# A nanobody against a Bacillaceae sigma factor

The surface covered by this nanobody (VHH) lay on the helices of a sigma factor from Bacillaceae, where charged and polar side chains sat among hydrophobic ones. Sigma factors direct bacterial RNA polymerase to promoters. All structures and binding effects here were computed, not measured, and may be mistaken.

Target sequence, possibly a single domain: MKGPNHKLIQKAIKGNKKAFEQLIMKHHEQMYRTAFLYVRNKEDALDIVQEATYQALVSIHTLKNPEYFMTWFTKIIIRCSGQVIEKRKMLCR

Starting nanobody: QVQLQESGGGLVQAGGSLRLSCAVSGIDISHVGIYWYRQAPGKQRELVAIIKILGGTEYADSAKGRFTISRDNTKNTVYLQMDNLKPEDTAVYYCNAKRRGIDYWGQGTQVTVSS

Predicted complex (target, then binder):
Amino acid sequence: MKGPNHKLIQKAIKGNKKAFEQLIMKHHEQMYRTAFLYVRNKEDALDIVQEATYQALVSIHTLKNPEYFMTWFTKIIIRCSGQVIEKRKMLCR
Amino acid sequence: QVQLQESGGGLVQAGGSLRLSCAVSGIDISHVGIYWYRQAPGKQRELVAIIKILGGTEYADSAKGRFTISRDNTKNTVYLQMDNLKPEDTAVYYCNAKRRGIDYWGQGTQVTVSS
């Protein structure tokens, strides 16, 4: 029933900074690949991952069910990707 | 209002060292990634080093083993320690923060390495 990162996610939800860092490090490549699908630019994708990591840091305590961590975090990445895309459109108009 | 101010550039002999500073105001450096770029005359700006939000670092191949990026969160300042400098390192060095697709740049600091 529980995923392989369940304990780590629970610790991160409760405010354990090392657990959060380990969790993010485990998923960094996946996060980068997801961001890259939206922006197709290496530096923008890295920027999105940094922004999404900050948003996750300040909001992971609101995650009710550790088993939804990946879906929850992916939604943050997509939202941050959209913000970068919208800013680039405004600069290029 | 986000501001970045580079300092510590100058003239140095090959093999020497310099420490660049990037003093940041208007944003907490523990909440963003901070990037060092450089631009030599006639060349495109290139990434040199990154310090990520969680403290991890990455380096361009040209900088690995010679440059070290670090930060002091209490001073809201990022550093680039540059050792074993080469004439090829001559450039204007810029620090950069990115937030939601907006780039914030410092004015740059000139580094000149003489042979």

Numbering is sequential along each chain and follows no antibody scheme. Initially, the binder's CDR1 residue H31 lay against target Y54. In CDR2, K52 and I53 met target Q50, and L54 reached target F20, E21, I24 and T53. In CDR3, K98 touched target D47 and R99 formed a salt bridge with target E51, while framework Y37 hydrogen-bonded to target E43.

Every mutation was in the binder, and each trial was built on and compared with the best design so far.

## Trial 1: Y35F/G101L

Y35F in CDR1 with G101L in CDR3 was predicted to be strongly deleterious. Y35 had only grazed target L46, D47 and Q50, and G101 had been similarly marginal near target D47 and K87. The double mutant could not be placed reliably on the target. Those faint contacts did not explain so large an effect, and the trial could not separate the mutations.

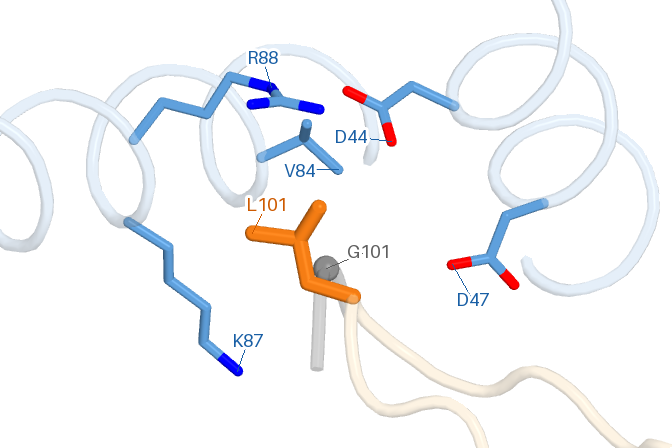
G101L near target D47, V84 and K87, with the old side chain gray, the new one orange and target residues blue. Here and below, any dashes link polar atoms that lie close in one sampled model; some don't hold up in repeat predictions, and the text doesn't count them.

## Trial 2: G101Q

G101Q was predicted to be neutral. Unlike glycine, glutamine reached target Q83 and V84, and its backbone hydrogen-bonded to target K87. Elsewhere, binder Y35 gained a hydrogen bond to target D47, and binder K52 one to target H28. These added contacts brought no clear advantage, and the starting design was retained.

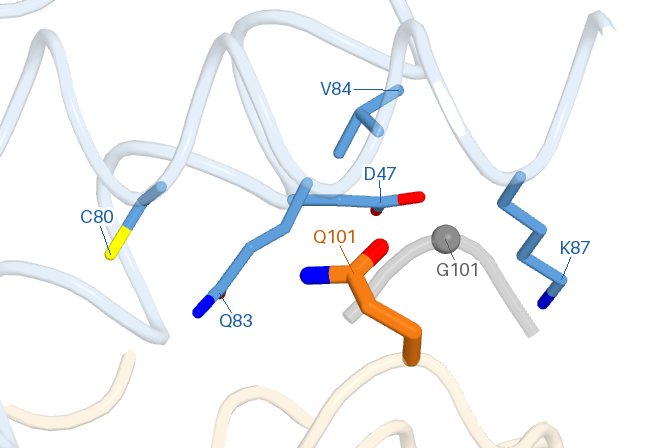
G101Q beside target Q83, V84 and K87.

## Trial 3: L54H

In CDR2, L54H was expected to hurt badly. Leucine had rested against target F20, E21, I24 and T53, a largely hydrophobic patch with a charged edge. With histidine, no dependable binding mode emerged. A rigid, polar ring may have fitted this patch poorly, and the mutation was dropped.

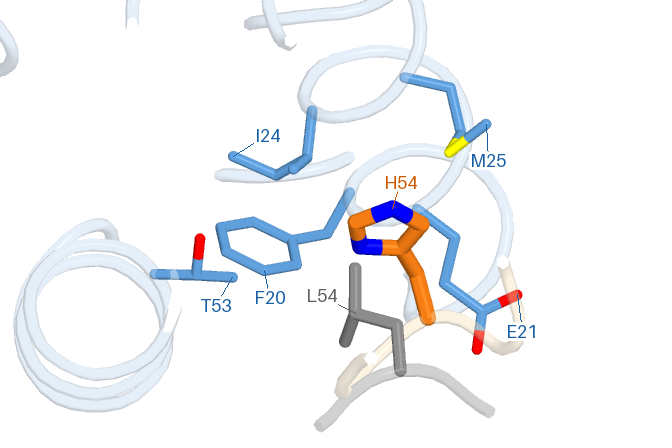
L54H among target F20, E21, I24 and T53.

## Trial 4: L54D/R100N

Together, L54D in CDR2 and R100N in CDR3 were expected to help. The binder shifted, and D54 lay against target E21, I24 and M25, away from leucine's partners F20 and T53. R100 had merely brushed target E51, Q55 and Q83, whereas N100 made a backbone hydrogen bond to E51.

Binder H31 also reached target L57, the Y35 and K52 hydrogen bonds seen in trial 2 appeared again, and binder Y37 stopped resting against target E43. An aspartate next to a glutamate was not obviously favorable, so the benefit may have come from the overall repositioning. Neither mutation could be credited alone. L54D/R100N became the best design so far.

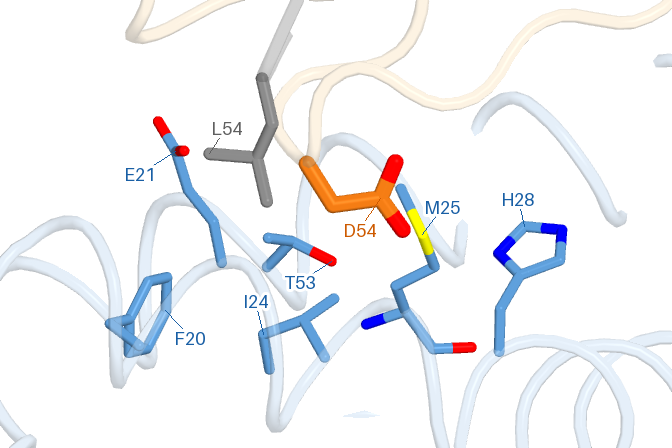
L54D near target E21, I24 and M25.

## Trial 5: Y35F/I50T

A large deleterious effect was predicted for Y35F combined with I50T in CDR2. The first removed the hydroxyl that now bonded to target D47, and the second put a smaller, polar residue where isoleucine had met target L46. The model found no convincing complex. Either loss could have been responsible, and neither mutation was kept.

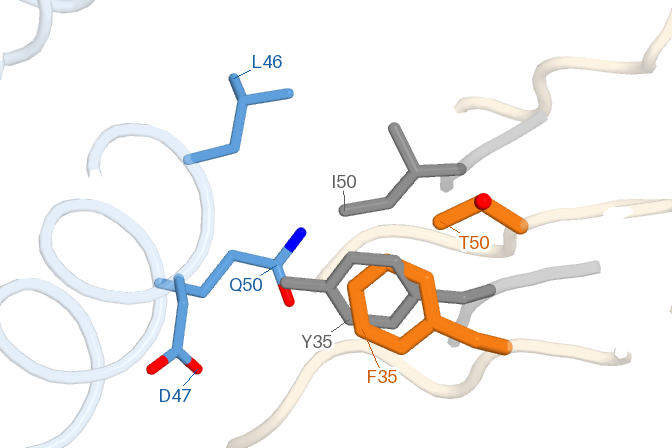
Y35F/I50T facing target L46, D47 and Q50.

## Trial 6: G101L

On its own, G101L was predicted to be beneficial. Leucine preserved the backbone hydrogen bond that G101 now made to target K87 and added side-chain contact with target Q83, V84 and K87. It plausibly buried nonpolar surface that glycine left uncovered. This cast suspicion on Y35F in trial 1, although the background had also changed. The best design so far became L54D/R100N/G101L.

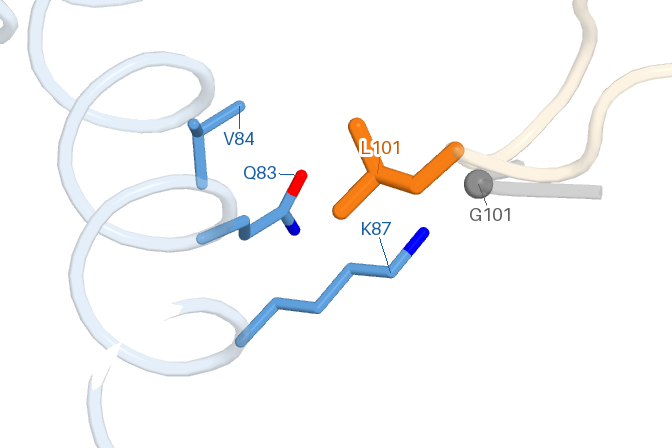
G101L against target Q83, V84 and K87.

## Trial 7: K52F

The CDR2 mutation K52F was expected to hurt severely. Lysine had lain along target H28 and Q50 and hydrogen-bonded to H28. Phenylalanine could not make that bond, and the variant had no trustworthy placement. The site seemed to need a flexible chain with a polar tip, so lysine stayed.

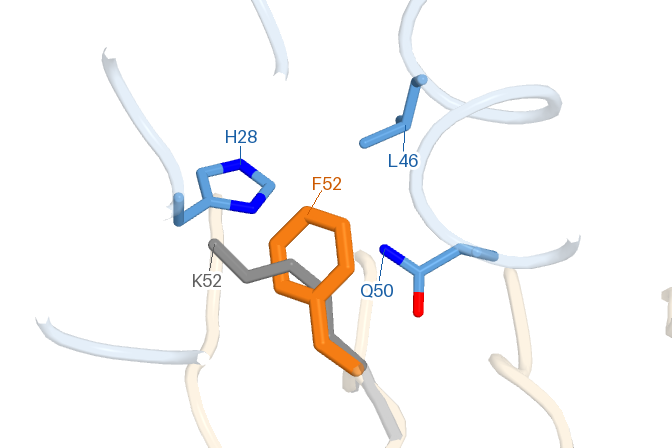
K52F near target H28, L46 and Q50, with the variant laid onto the earlier design's pose.

## Trial 8: D54F

D54F was predicted to be highly deleterious and was discarded. Phenylalanine exchanged aspartate's contact with target M25 for F20 and T53, recovering the partners of the original leucine, while binder H31 lost target L57. Although the ring looked chemically suited to the patch, its bulk may have disturbed the seating of neighboring loops.

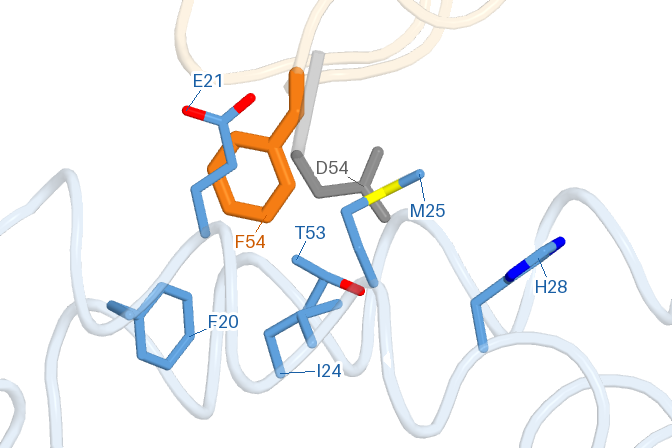
D54F among target F20, E21, I24, M25 and T53.

## Trial 9: I53M

The prediction for I53M in CDR2 was also strongly deleterious. Methionine kept the backbone hydrogen bond to target Q50 and the contacts with T53 and Y54, but traded close packing against Q50 for L57. The compact, branched isoleucine may have filled this spot better than a longer, more flexible chain, and it was retained.

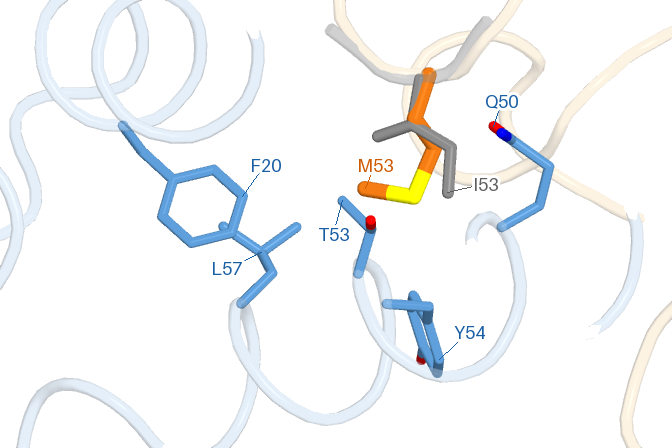
I53M beside target Q50, T53, Y54 and L57.

## Trial 10: R99Y

Changing CDR3 by R99Y was expected to hurt greatly. Arginine had formed a salt bridge with target E51 while leaning on target Y54. Tyrosine might in principle have stacked with Y54, but it lacked the positive charge, and the binder's position became uncertain. The ion pair therefore looked important, and R99 remained.

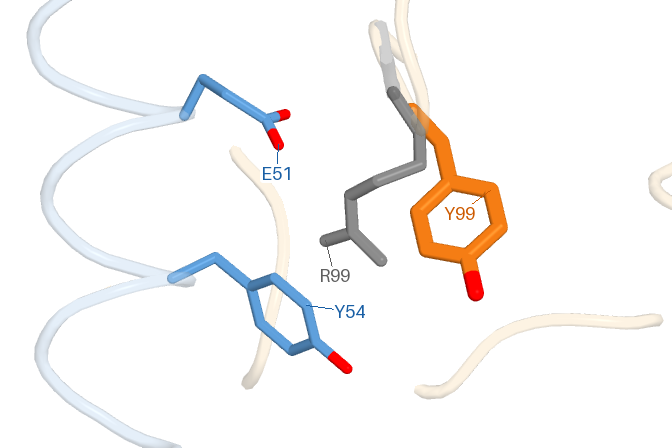
R99Y near target E51 and Y54, with the variant laid onto the earlier design's pose.

## Trial 11: I53M/D54F

Combining I53M and D54F was predicted to be markedly deleterious. M53 again kept its backbone bond to target Q50 while its side chain moved toward L57. F54 added target F20 and T53 without giving up aspartate's partners. Broader hydrophobic contact did not rescue two individually unfavorable mutations, and the pair was set aside.

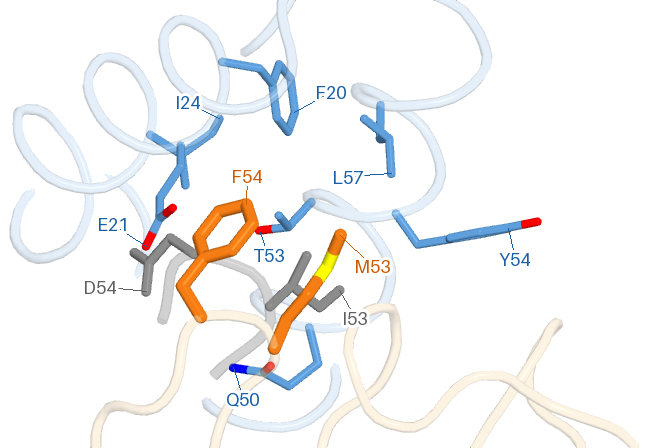
I53M/D54F against target F20, I24, Q50, T53, Y54 and L57.

## Trial 12: K52F/D54F

K52F/D54F was expected to hurt substantially and was not carried forward. It replaced both the lysine bonded to target H28 and the aspartate beside target E21, I24 and M25 with aromatic rings. No credible arrangement of the complex resulted, as with K52F alone.

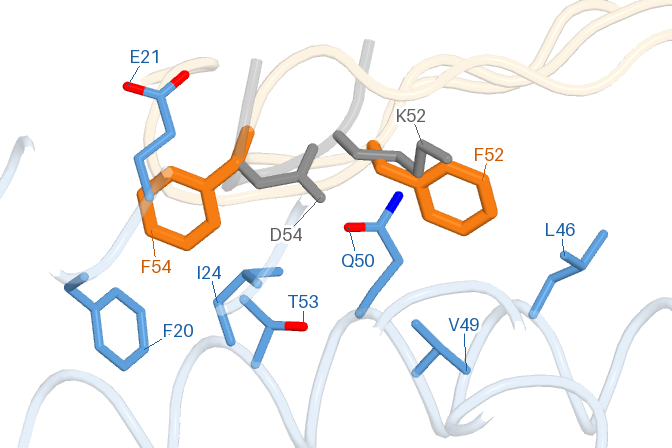
K52F/D54F near target F20, I24, L46 and Q50.

## Trial 13: D54L/G56W

D54L with G56W, both in CDR2, was predicted to be deleterious, though less so than D54F. Leucine regained its original partners, and tryptophan covered target I24, M25 and H28 where glycine had scarcely reached M25. However, binder H31 lost target L57, and binder I53 no longer nestled against target Q50. Added bulk may have been paid for at the center of the interface, but neither mutation was isolated, and neither was kept.

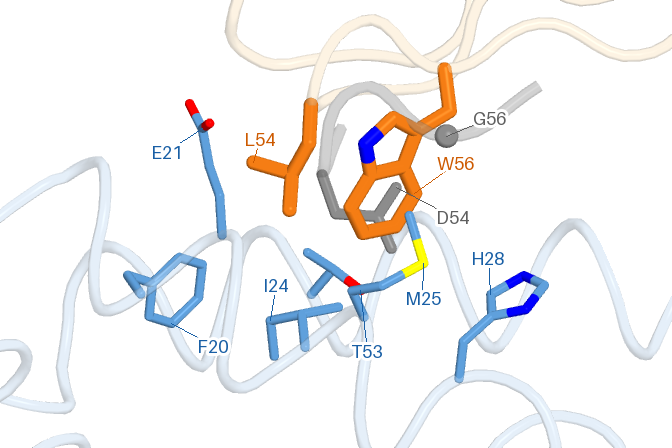
D54L/G56W beside target F20, I24, M25 and H28.

## Trial 14: L101F

L101F in CDR3 was expected to help. Phenylalanine retained target Q83 and V84 and the backbone bond to K87. It gave up leucine's packing against K87 but extended to target D47, I48, E51 and C80. The ring appeared to fill a recess between helices, lined partly by nonpolar I48, C80 and V84. L54D/R100N/G101F, written relative to the start, became the best design so far.

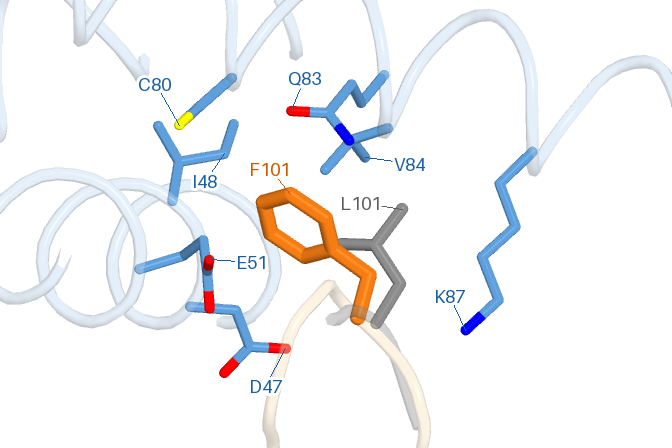
L101F among target D47, I48, E51, C80, Q83 and V84.

## Trial 15: K52F

Repeated alongside F101, K52F was again predicted to be strongly deleterious. The binder moved, and F52 found no stable partner in place of target H28 and Q50. Binder I50 and I53 both lost their packing against Q50, and binder H31 lost target L57. Lysine, which apparently helped position the whole loop, was kept.

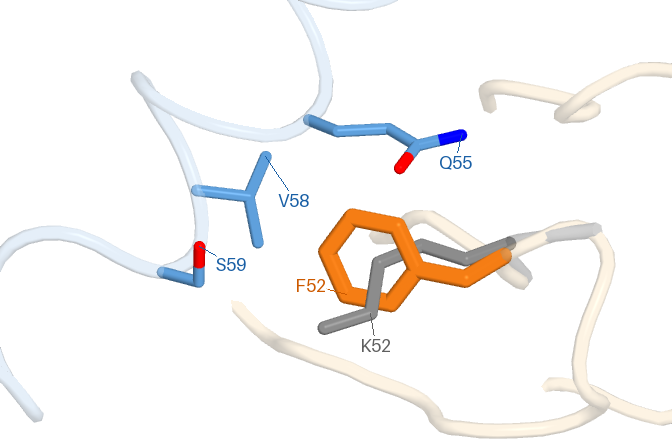
K52F with target Q55, V58 and S59, with the old binder laid onto the new pose.

## Trial 16: D54F

In this background, D54F was still expected to hurt considerably. The ring contacted target F20, E21, I24 and T53 as in trial 8. Binder H31 lost target L57, and binder I50 lost target L46 and Q50. A new salt bridge between binder D103 and target K87 did not compensate, and D54 stayed.

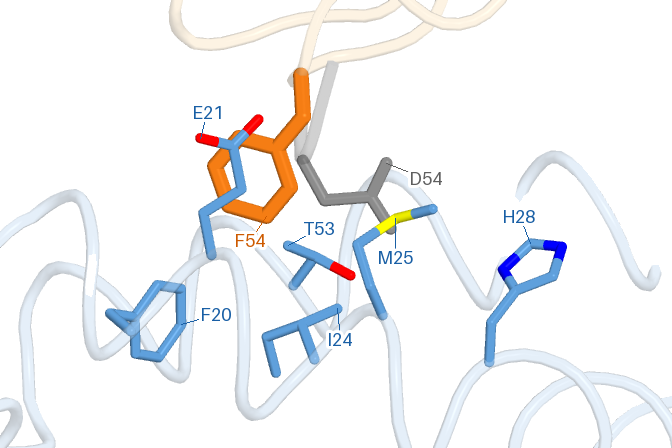
D54F near target F20, E21, I24, M25 and T53.

## Trial 17: I53M

A second test of I53M alone, now with F101, was predicted to be very deleterious. Methionine reached target L57 but lost both the packing and the backbone bond to Q50. Binder H31, I50 and D54 lost target L57, Q50 and E21, respectively, although binder D103 paired with target K87. Methionine may have competed with H31 for L57, and it was not adopted.

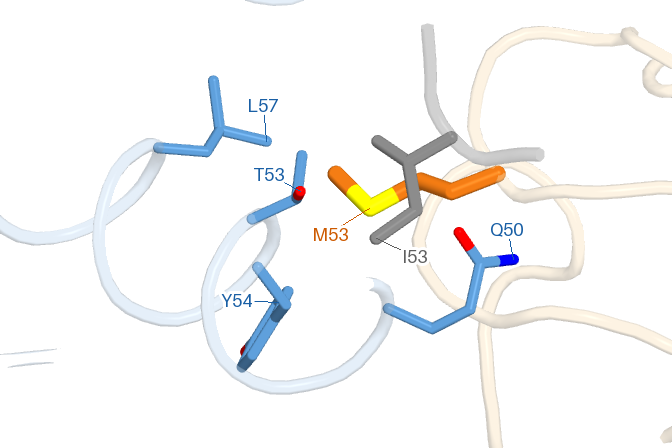
I53M near target Q50, T53, Y54 and L57.

## Trial 18: K98R

The conservative CDR3 mutation K98R was expected to hurt a great deal. Arginine preserved lysine's salt bridge with target D47 but not its close packing there. Hydrogen bonds from binder Y35 to D47 and from binder E58 to target H28 disappeared, as did the contact between binder I50 and target Q50. The broader guanidinium group probably disturbed the arrangement around D47, and lysine was retained.

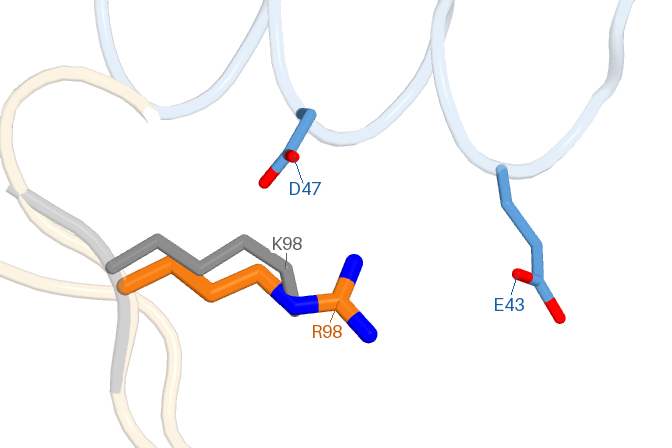
K98R beside target E43 and D47.

## L54D/R100N/G101F

The best design overall came from trial 14. It was predicted to bind far better than the starting nanobody, with a confidently modelled interface.

Final sequence: QVQLQESGGGLVQAGGSLRLSCAVSGIDISHVGIYWYRQAPGKQRELVAIIKIDGGTEYADSAKGRFTISRDNTKNTVYLQMDNLKPEDTAVYYCNAKRNFIDYWGQGTQVTVSS

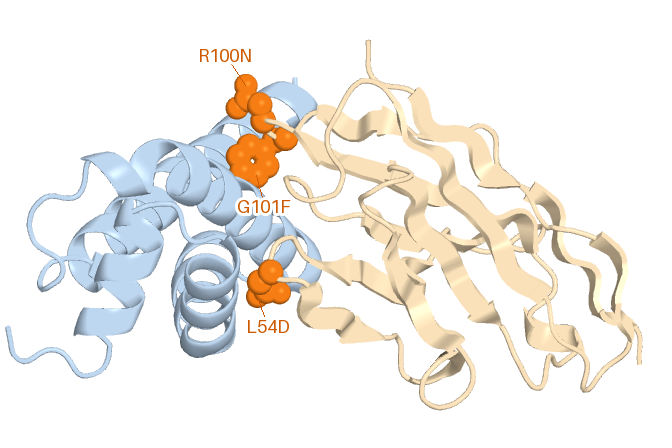
The whole final complex, with the target pale blue, the binder pale orange and side chains that differ from the start shown as orange spheres.

## What this target wants from a binder

The predictions favored a large hydrophobic side chain at binder position 101, facing target I48, C80 and V84. Phenylalanine was best among those tried, ahead of leucine, while glutamine offered no gain in the starting background.

The target's acidic residues favored lysine at binder 98 for D47 and arginine at 99 for E51. Binder Y35 also bonded to D47, and both variants lacking its hydroxyl fared badly, though each carried another mutation. In CDR2, the preferred residues were lysine at 52 for target H28 and branched isoleucine at 53 for target Q50, T53 and Y54. Binder H31 and I50 supported these contacts. Aspartate at 54 and asparagine at 100 were favored as a pair, with their separate contributions unresolved.

The predictions argued against rings at binder 52, 54 and 99, methionine at 53, arginine at 98 and the D54L/G56W pair. Extra contacts tended to be a poor trade when the binder's existing hold on target D47, Q50 or L57 loosened.